The target is an XRE family transcriptional regulator from Staphylococcus.

Target sequence: MNGINDVKKTLQLLLESDITSYQIEKETRVSRAKIGRLRNGKNKIEDLTLDTAEKLYNYQKELEKDESKD

Starting minibinder sequence: SEEALDAQEAALKDPADKESFREDRAARKEFSAMSNRELRTARAGFSREIAALRASAKLDLEVLDMLDFKRGVVMDILEERRLQ

Every structure and outcome here comes from computation, so "better" and "worse" describe predicted interfaces rather than measured affinities.

Does changing the binder's leucine 64 to phenylalanine and phenylalanine 69 to leucine raise binding?

Prediction: It doesn't; it lowers it sharply. In the starting design, both residues sit in helix 4, with Leu64 against the target's Thr20 and Phe69 against its Tyr22 and Arg32. The variant cannot be placed reliably on the target, so its contacts are unknown, and neither change can be blamed individually.

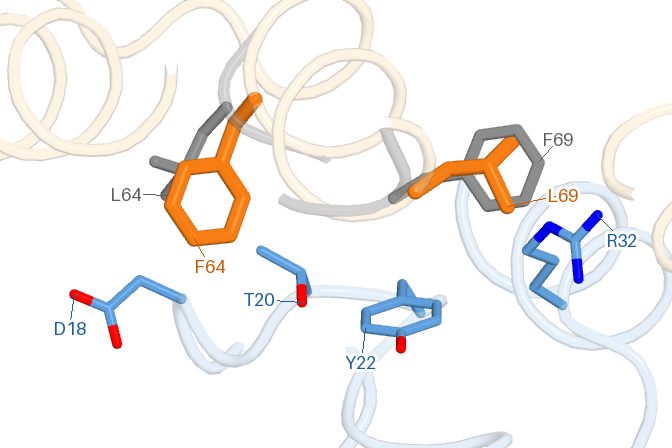
Leucine 64 to phenylalanine and phenylalanine 69 to leucine, overlaid on the earlier pose, with old side chains gray, new ones orange and the target's Asp18, Thr20, Tyr22 and Arg32 blue. The close-ups each come from a single predicted structure, whose polar contacts are dashed; only those that persist from model to model count as bonds in the text.

Does the glutamate 19 to lysine variant outperform the starting design?

Prediction: No, it underperforms by a wide margin. Glu19, in the binder's helix 2, rests against the target's Ala33 and forms a salt bridge with its Arg37. Lysine keeps the Ala33 contact but loses the bridge, and putting a positive charge near arginine probably adds to the cost.

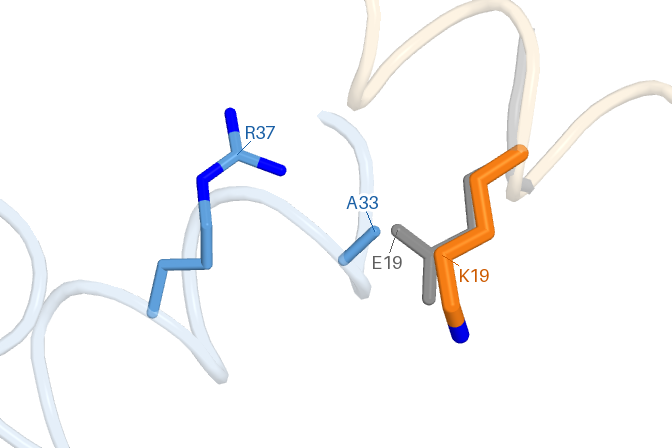
Glutamate 19 to lysine, with the target's Ala33 and Arg37.

Is this binder improved by changing leucine 5 to aspartate?

Prediction: It appears so, and this becomes the best design so far. Position 5 lies in helix 1, where neither residue makes lasting contact with the target, so the contacts don't explain the gain. Asp5 is carried forward.

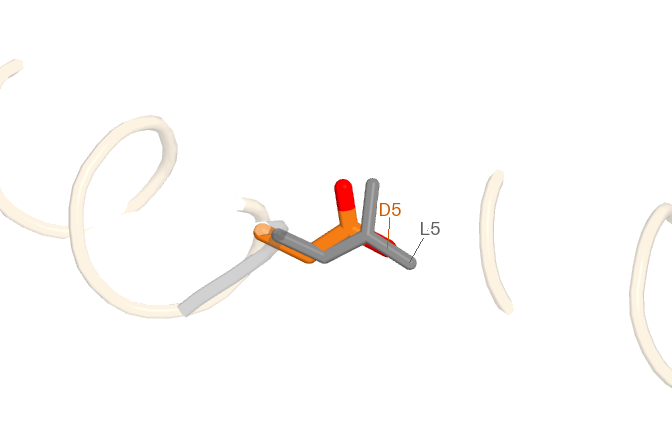
Leucine 5 to aspartate, with no target residue close enough to draw.

What does changing aspartate 24 to glutamate do to binding?

Prediction: It erodes binding. Asp24, in helix 2, forms a salt bridge with the target's Arg32 but also lies near the like-charged Glu25. The longer glutamate loses the bridge and stays near Glu25, plausibly leaving repulsion with nothing to offset it. The binder's Ser20 also loses its backbone hydrogen bond to Arg32, while its Asp76 gains a salt bridge with the target's Lys26.

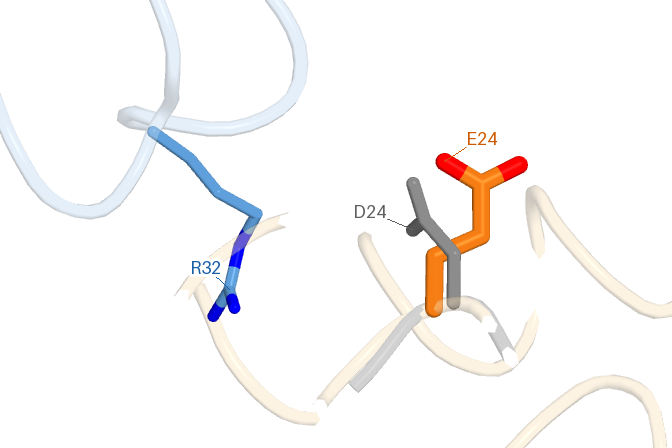
Aspartate 24 to glutamate, with the target's Arg32.

Is changing alanine 51 to serine harmful or helpful?

Prediction: Neither, apparently. This helix 3 position has no consistent contact with the target before or after the addition of a small hydroxyl group. Ala51 stays.

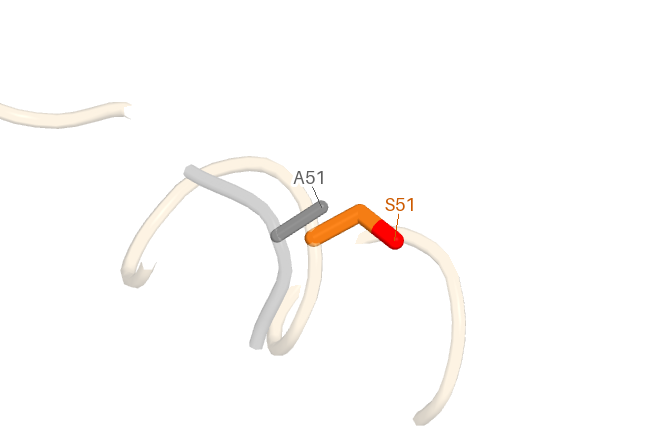
Alanine 51 to serine, with no target residue nearby.

Is binding increased, decreased or unchanged by aspartate 14 to glycine together with serine 20 to aspartate?

Prediction: Decreased, and greatly. Glycine removes the salt bridge between the binder's loop residue Asp14 and the target's Lys34. In helix 2, Ser20 had hydrogen bonds to the target's Arg32 and the backbone of Ala33. Aspartate instead lies against Ser31 and Arg32 and pairs with the arginine's charge, but comes close to the negative Glu25.

The binder's Ala16 also slips off Ala33 and Arg37, and its Asp17 loses a hydrogen bond to Ser31. Either change could be responsible for this wider disturbance.

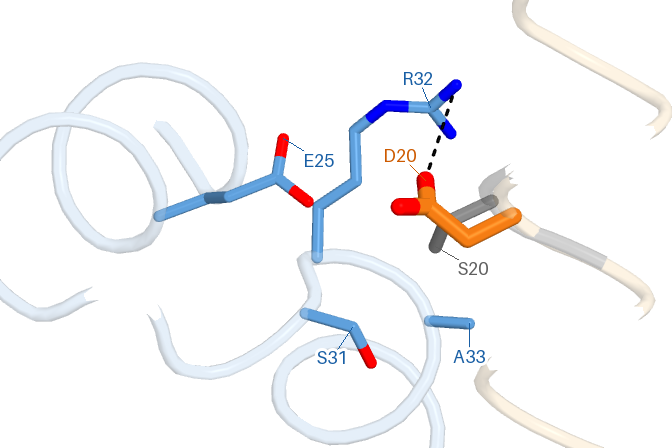
Serine 20 to aspartate, with the target's Glu25, Ser31, Arg32 and Ala33.

Does changing leucine 67 to phenylalanine raise binding?

Prediction: It does. Although position 67 lies in helix 4 among residues that touch the target, neither leucine nor phenylalanine makes a persistent contact there. The larger ring might help support the binder's own fold, but that is a guess. The best design so far now carries Asp5 and Phe67.

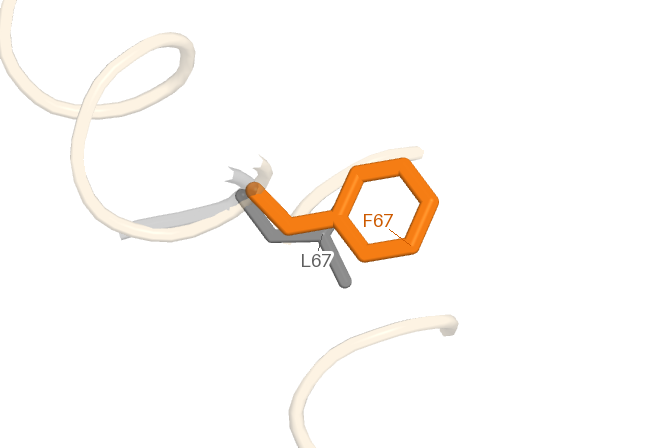
Leucine 67 to phenylalanine, with no target residue in range.

Does a variant with glutamate 19 to isoleucine and leucine 64 to asparagine outperform the best design so far?

Prediction: No, it falls far behind. Isoleucine still touches the target's Ala33 but cannot form a salt bridge with Arg37, and the polar asparagine gives up leucine's contact with Thr20. The binder's Leu59 and Leu61 also leave the target's Asp18, and its Ala16 leaves Arg37. New hydrogen bonds, from the binder's Asp65 to Ser21 and Asp76 to Tyr22, evidently don't compensate. With both helices altered, the loss can't be assigned to one change.

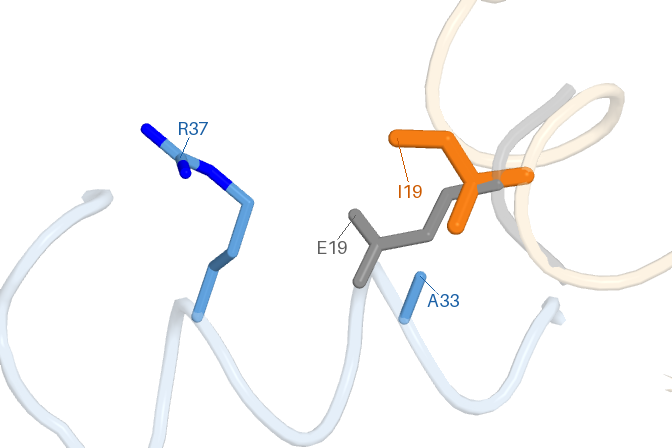
Glutamate 19 to isoleucine, with the target's Ala33 and Arg37.

Is the binder improved by changing leucine 61 to phenylalanine?

Prediction: It appears not; binding worsens greatly. Leu61, in helix 4, nestles against the target's Asp18 and Thr20, whereas phenylalanine touches only Asp18. The binder's Leu59 loses Asp18, and its Asp65 trades a hydrogen bond to the Tyr22 backbone for one to Ser21. Even with a new bond from the binder's Arg54 to the Asp18 backbone, the ring seems a poor fit, suggesting that shape matters as well as hydrophobicity.

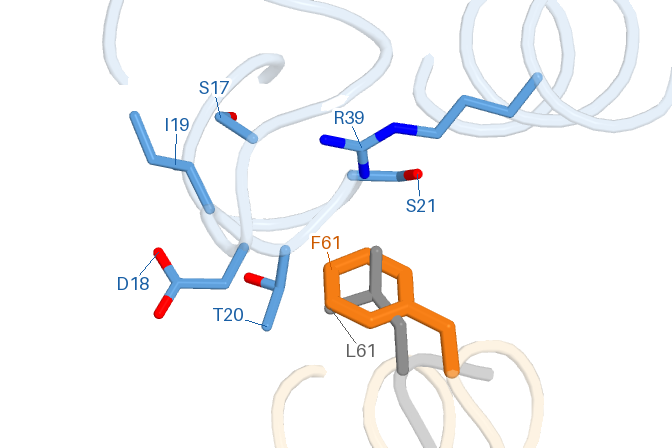
Leucine 61 to phenylalanine, with target residues including Asp18, Thr20 and Arg39.

How does changing leucine 61 to proline affect binding?

Prediction: It erodes binding severely. Proline holds neither of leucine's contacts with the target's Asp18 and Thr20. The binder's Leu59 again loses Asp18, its Asp65 makes the same trade, and its Ser20 gains a bond to the Arg32 backbone. Proline is short and constrains the backbone, so this result and the last both suggest a site suited to leucine's reach and shape.

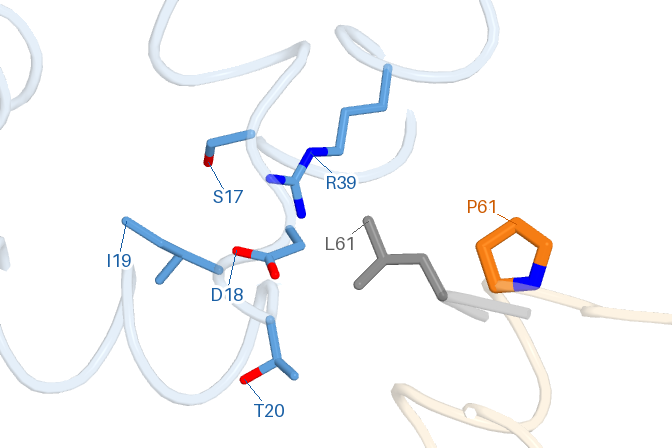
Leucine 61 to proline, with target residues including Asp18, Thr20 and Arg39.

Is it harmful or helpful to change valine 63 to alanine and lysine 70 to serine?

Prediction: Neither, apparently. Both positions are in helix 4, and neither engages the target with the old or the smaller side chain. The binder's Asp65 picks up a hydrogen bond to the target's Ser21, with no evident benefit. Neither change is kept.

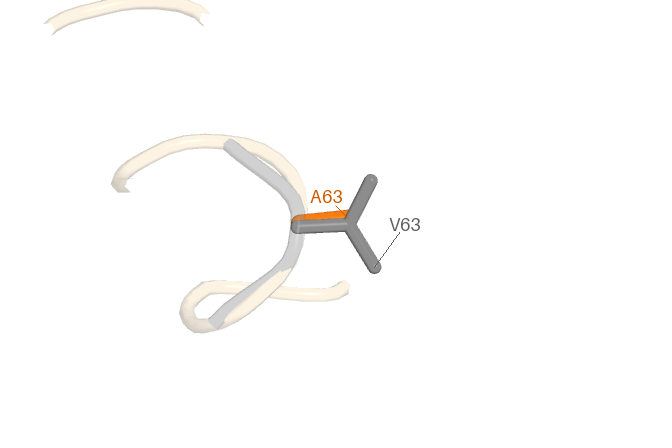
Valine 63 to alanine, with no target residue close enough to show.

Does changing glutamate 19 to leucine leave binding increased, decreased or unchanged?

Prediction: Decreased. Leucine preserves the contact with the target's Ala33, but the salt bridge to Arg37 disappears, as does the binder's Ala16 contact with that arginine. Every replacement so far has kept Ala33 and lost the bridge, which points to the negative charge as the useful feature. The penalty is milder than with lysine, as might be expected for a neutral side chain.

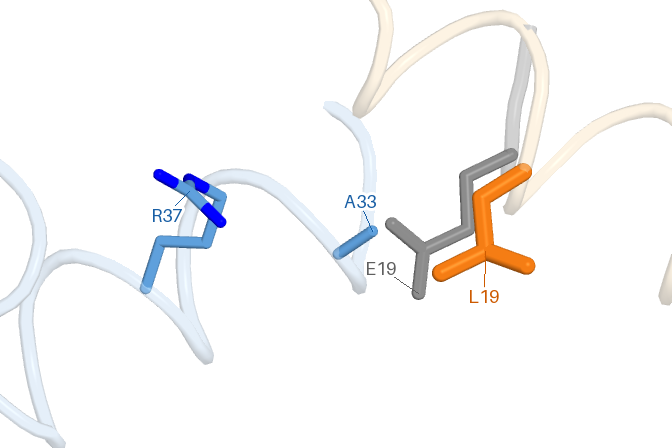
Glutamate 19 to leucine, with the target's Ala33 and Arg37.

Does changing aspartate 17 to serine raise binding?

Prediction: It doesn't; it lowers it. Asp17, in helix 2, makes a hydrogen bond to the target's Ser31. Serine can form hydrogen bonds too, but here it only grazes Ser31, probably because it is too short. The binder's Ala16 also loses touch with the target's Arg37.

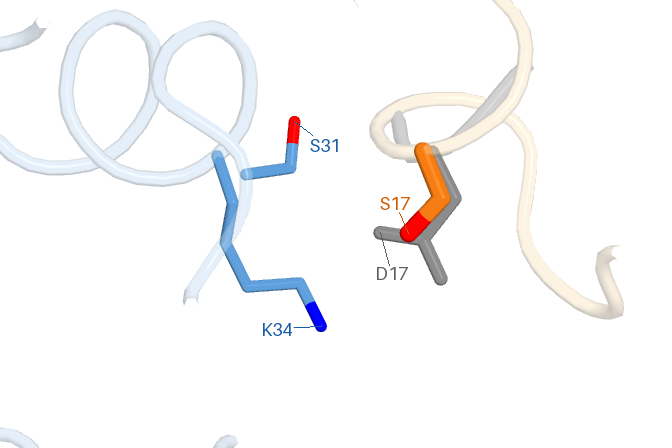
Aspartate 17 to serine, with the target's Ser31 and Lys34.

Does the variant with only phenylalanine 69 to leucine outperform the best design so far?

Prediction: No, it does much worse. Leucine still touches the target's Tyr22 and Arg32, so the list of partners hardly explains the drop. A flat aromatic ring likely suits tyrosine and arginine's guanidinium group better than a branched chain does. Elsewhere, the binder's Ala16 loses Arg37 and its Arg54 gains a hydrogen bond to the Asp18 backbone. This change may have been enough to account for the first variant's decline.

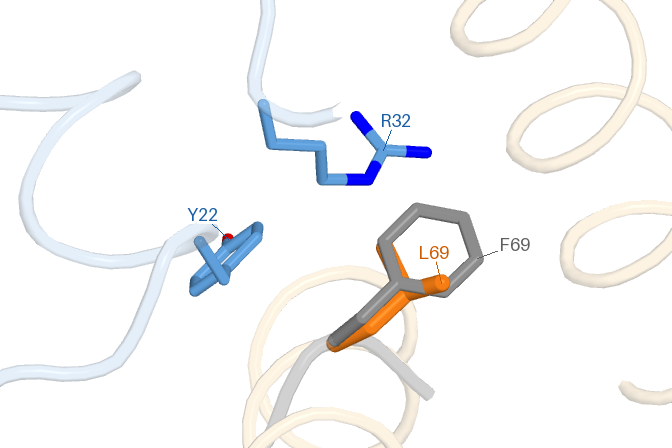
Phenylalanine 69 to leucine, with the target's Tyr22 and Arg32.

Is the binder improved by changing phenylalanine 69 to asparagine?

Prediction: It appears not; binding worsens sharply. A small polar side chain replaces the ring that lay against the target's Tyr22 and Arg32, and the model no longer settles on a dependable binding arrangement. There are no new contacts to interpret, but the result fits a need for a broad aromatic surface here.

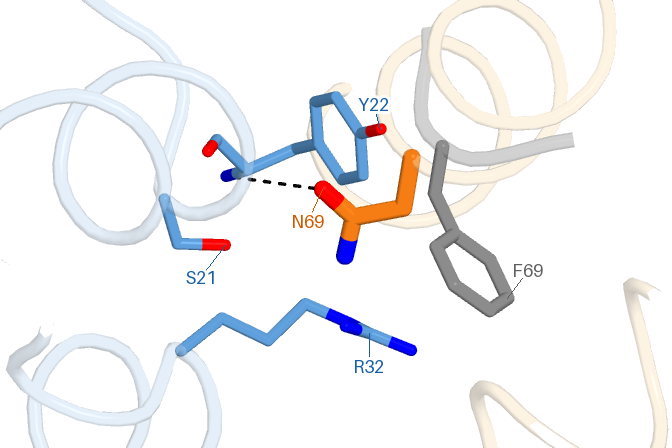
Phenylalanine 69 to asparagine, with the target's Ser21, Tyr22 and Arg32.

What does changing serine 20 to glycine do to binding?

Prediction: It erodes binding. Serine's hydrogen bonds to the target's Arg32 and Ala33 give way to a faint contact with Ala33. The binder's Ala16 loses Ala33 too, and the salt bridge to Arg32 passes from its Asp24 to its Asp65. Glycine lacks the hydroxyl and tends to loosen helices, and either could unsettle this part of helix 2.

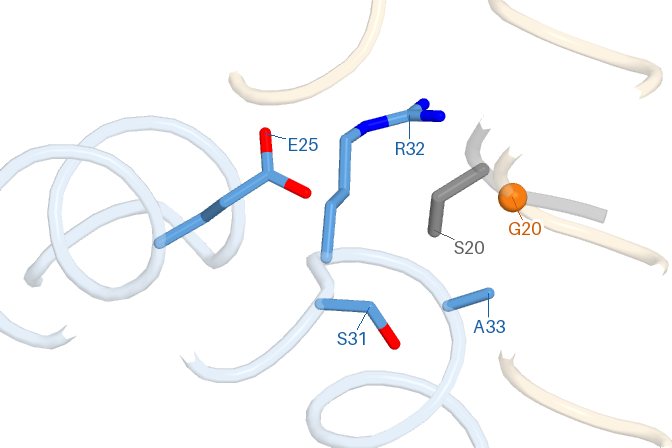
Serine 20 to glycine, with the target's Glu25, Ser31, Arg32 and Ala33.

Is changing aspartate 24 to lysine along with glutamate 49 to serine harmful or helpful?

Prediction: Helpful, apparently, and both changes are kept. Lys24 makes no lasting target contact, giving up the salt bridge with Arg32 but also ending the like-charge encounter with Glu25. The binder's Asp65 now pairs with Arg32, and its Ser20 bonds to that arginine's backbone in place of their earlier hydrogen bond. Relief of repulsion would fit the glutamate result at position 24. However, position 49 in helix 3 could contribute despite staying clear of the target, so neither change gets sole credit.

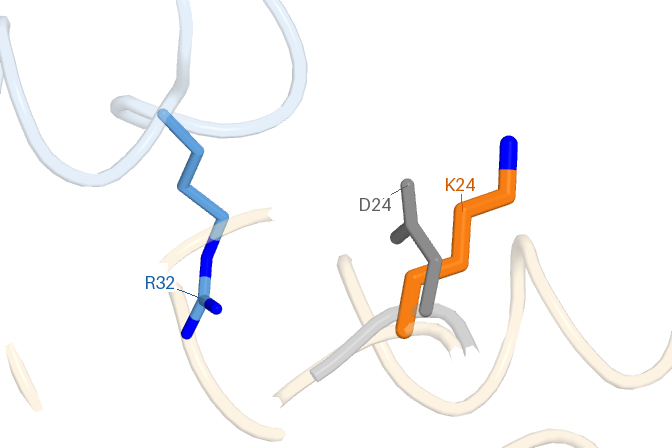
Aspartate 24 to lysine, with the target's Arg32.

That variant is the best overall, with a confidently modelled interface and a large predicted gain over the start. It carries leucine 5 to aspartate, aspartate 24 to lysine, glutamate 49 to serine and leucine 67 to phenylalanine.

Final sequence: SEEADDAQEAALKDPADKESFREKRAARKEFSAMSNRELRTARAGFSRSIAALRASAKLDLEVLDMFDFKRGVVMDILEERRLQ

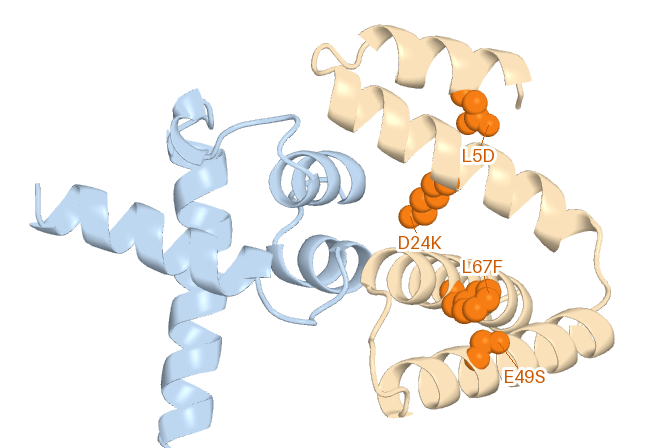
The final complex, with the target pale blue, the binder pale orange and side chains that differ from the start as orange spheres.

So what does this target want? From the binder's helix 2 and the preceding loop, the predictions favor acids facing the target's basic residues: Glu19 for Arg37 and, on less direct evidence, Asp14 for Lys34 and Glu23 for Arg32. They also favor Asp17 for its hydrogen bond to the target's Ser31, and a small, polar Ser20 against the backbone of Arg32 and Ala33.

From helix 4, they favor leucine at 61 against the target's Asp18 and Thr20, and an aromatic ring at 69 against Tyr22 and Arg32. The binder's Leu64, never changed alone, also covers Thr20. Its Asp65 and Asp68, never changed at all, supply hydrogen bonds along the target's Thr20 to Tyr22.

The predictions argue against removing or reversing the charge at binder position 19, shortening 17 or 20, placing a ring at 61 or taking one from 69, and probably against acids near the target's Glu25. The gains all come from positions with no steady target contact in the final design, so the favored approach is to preserve the main contacts and explore around them.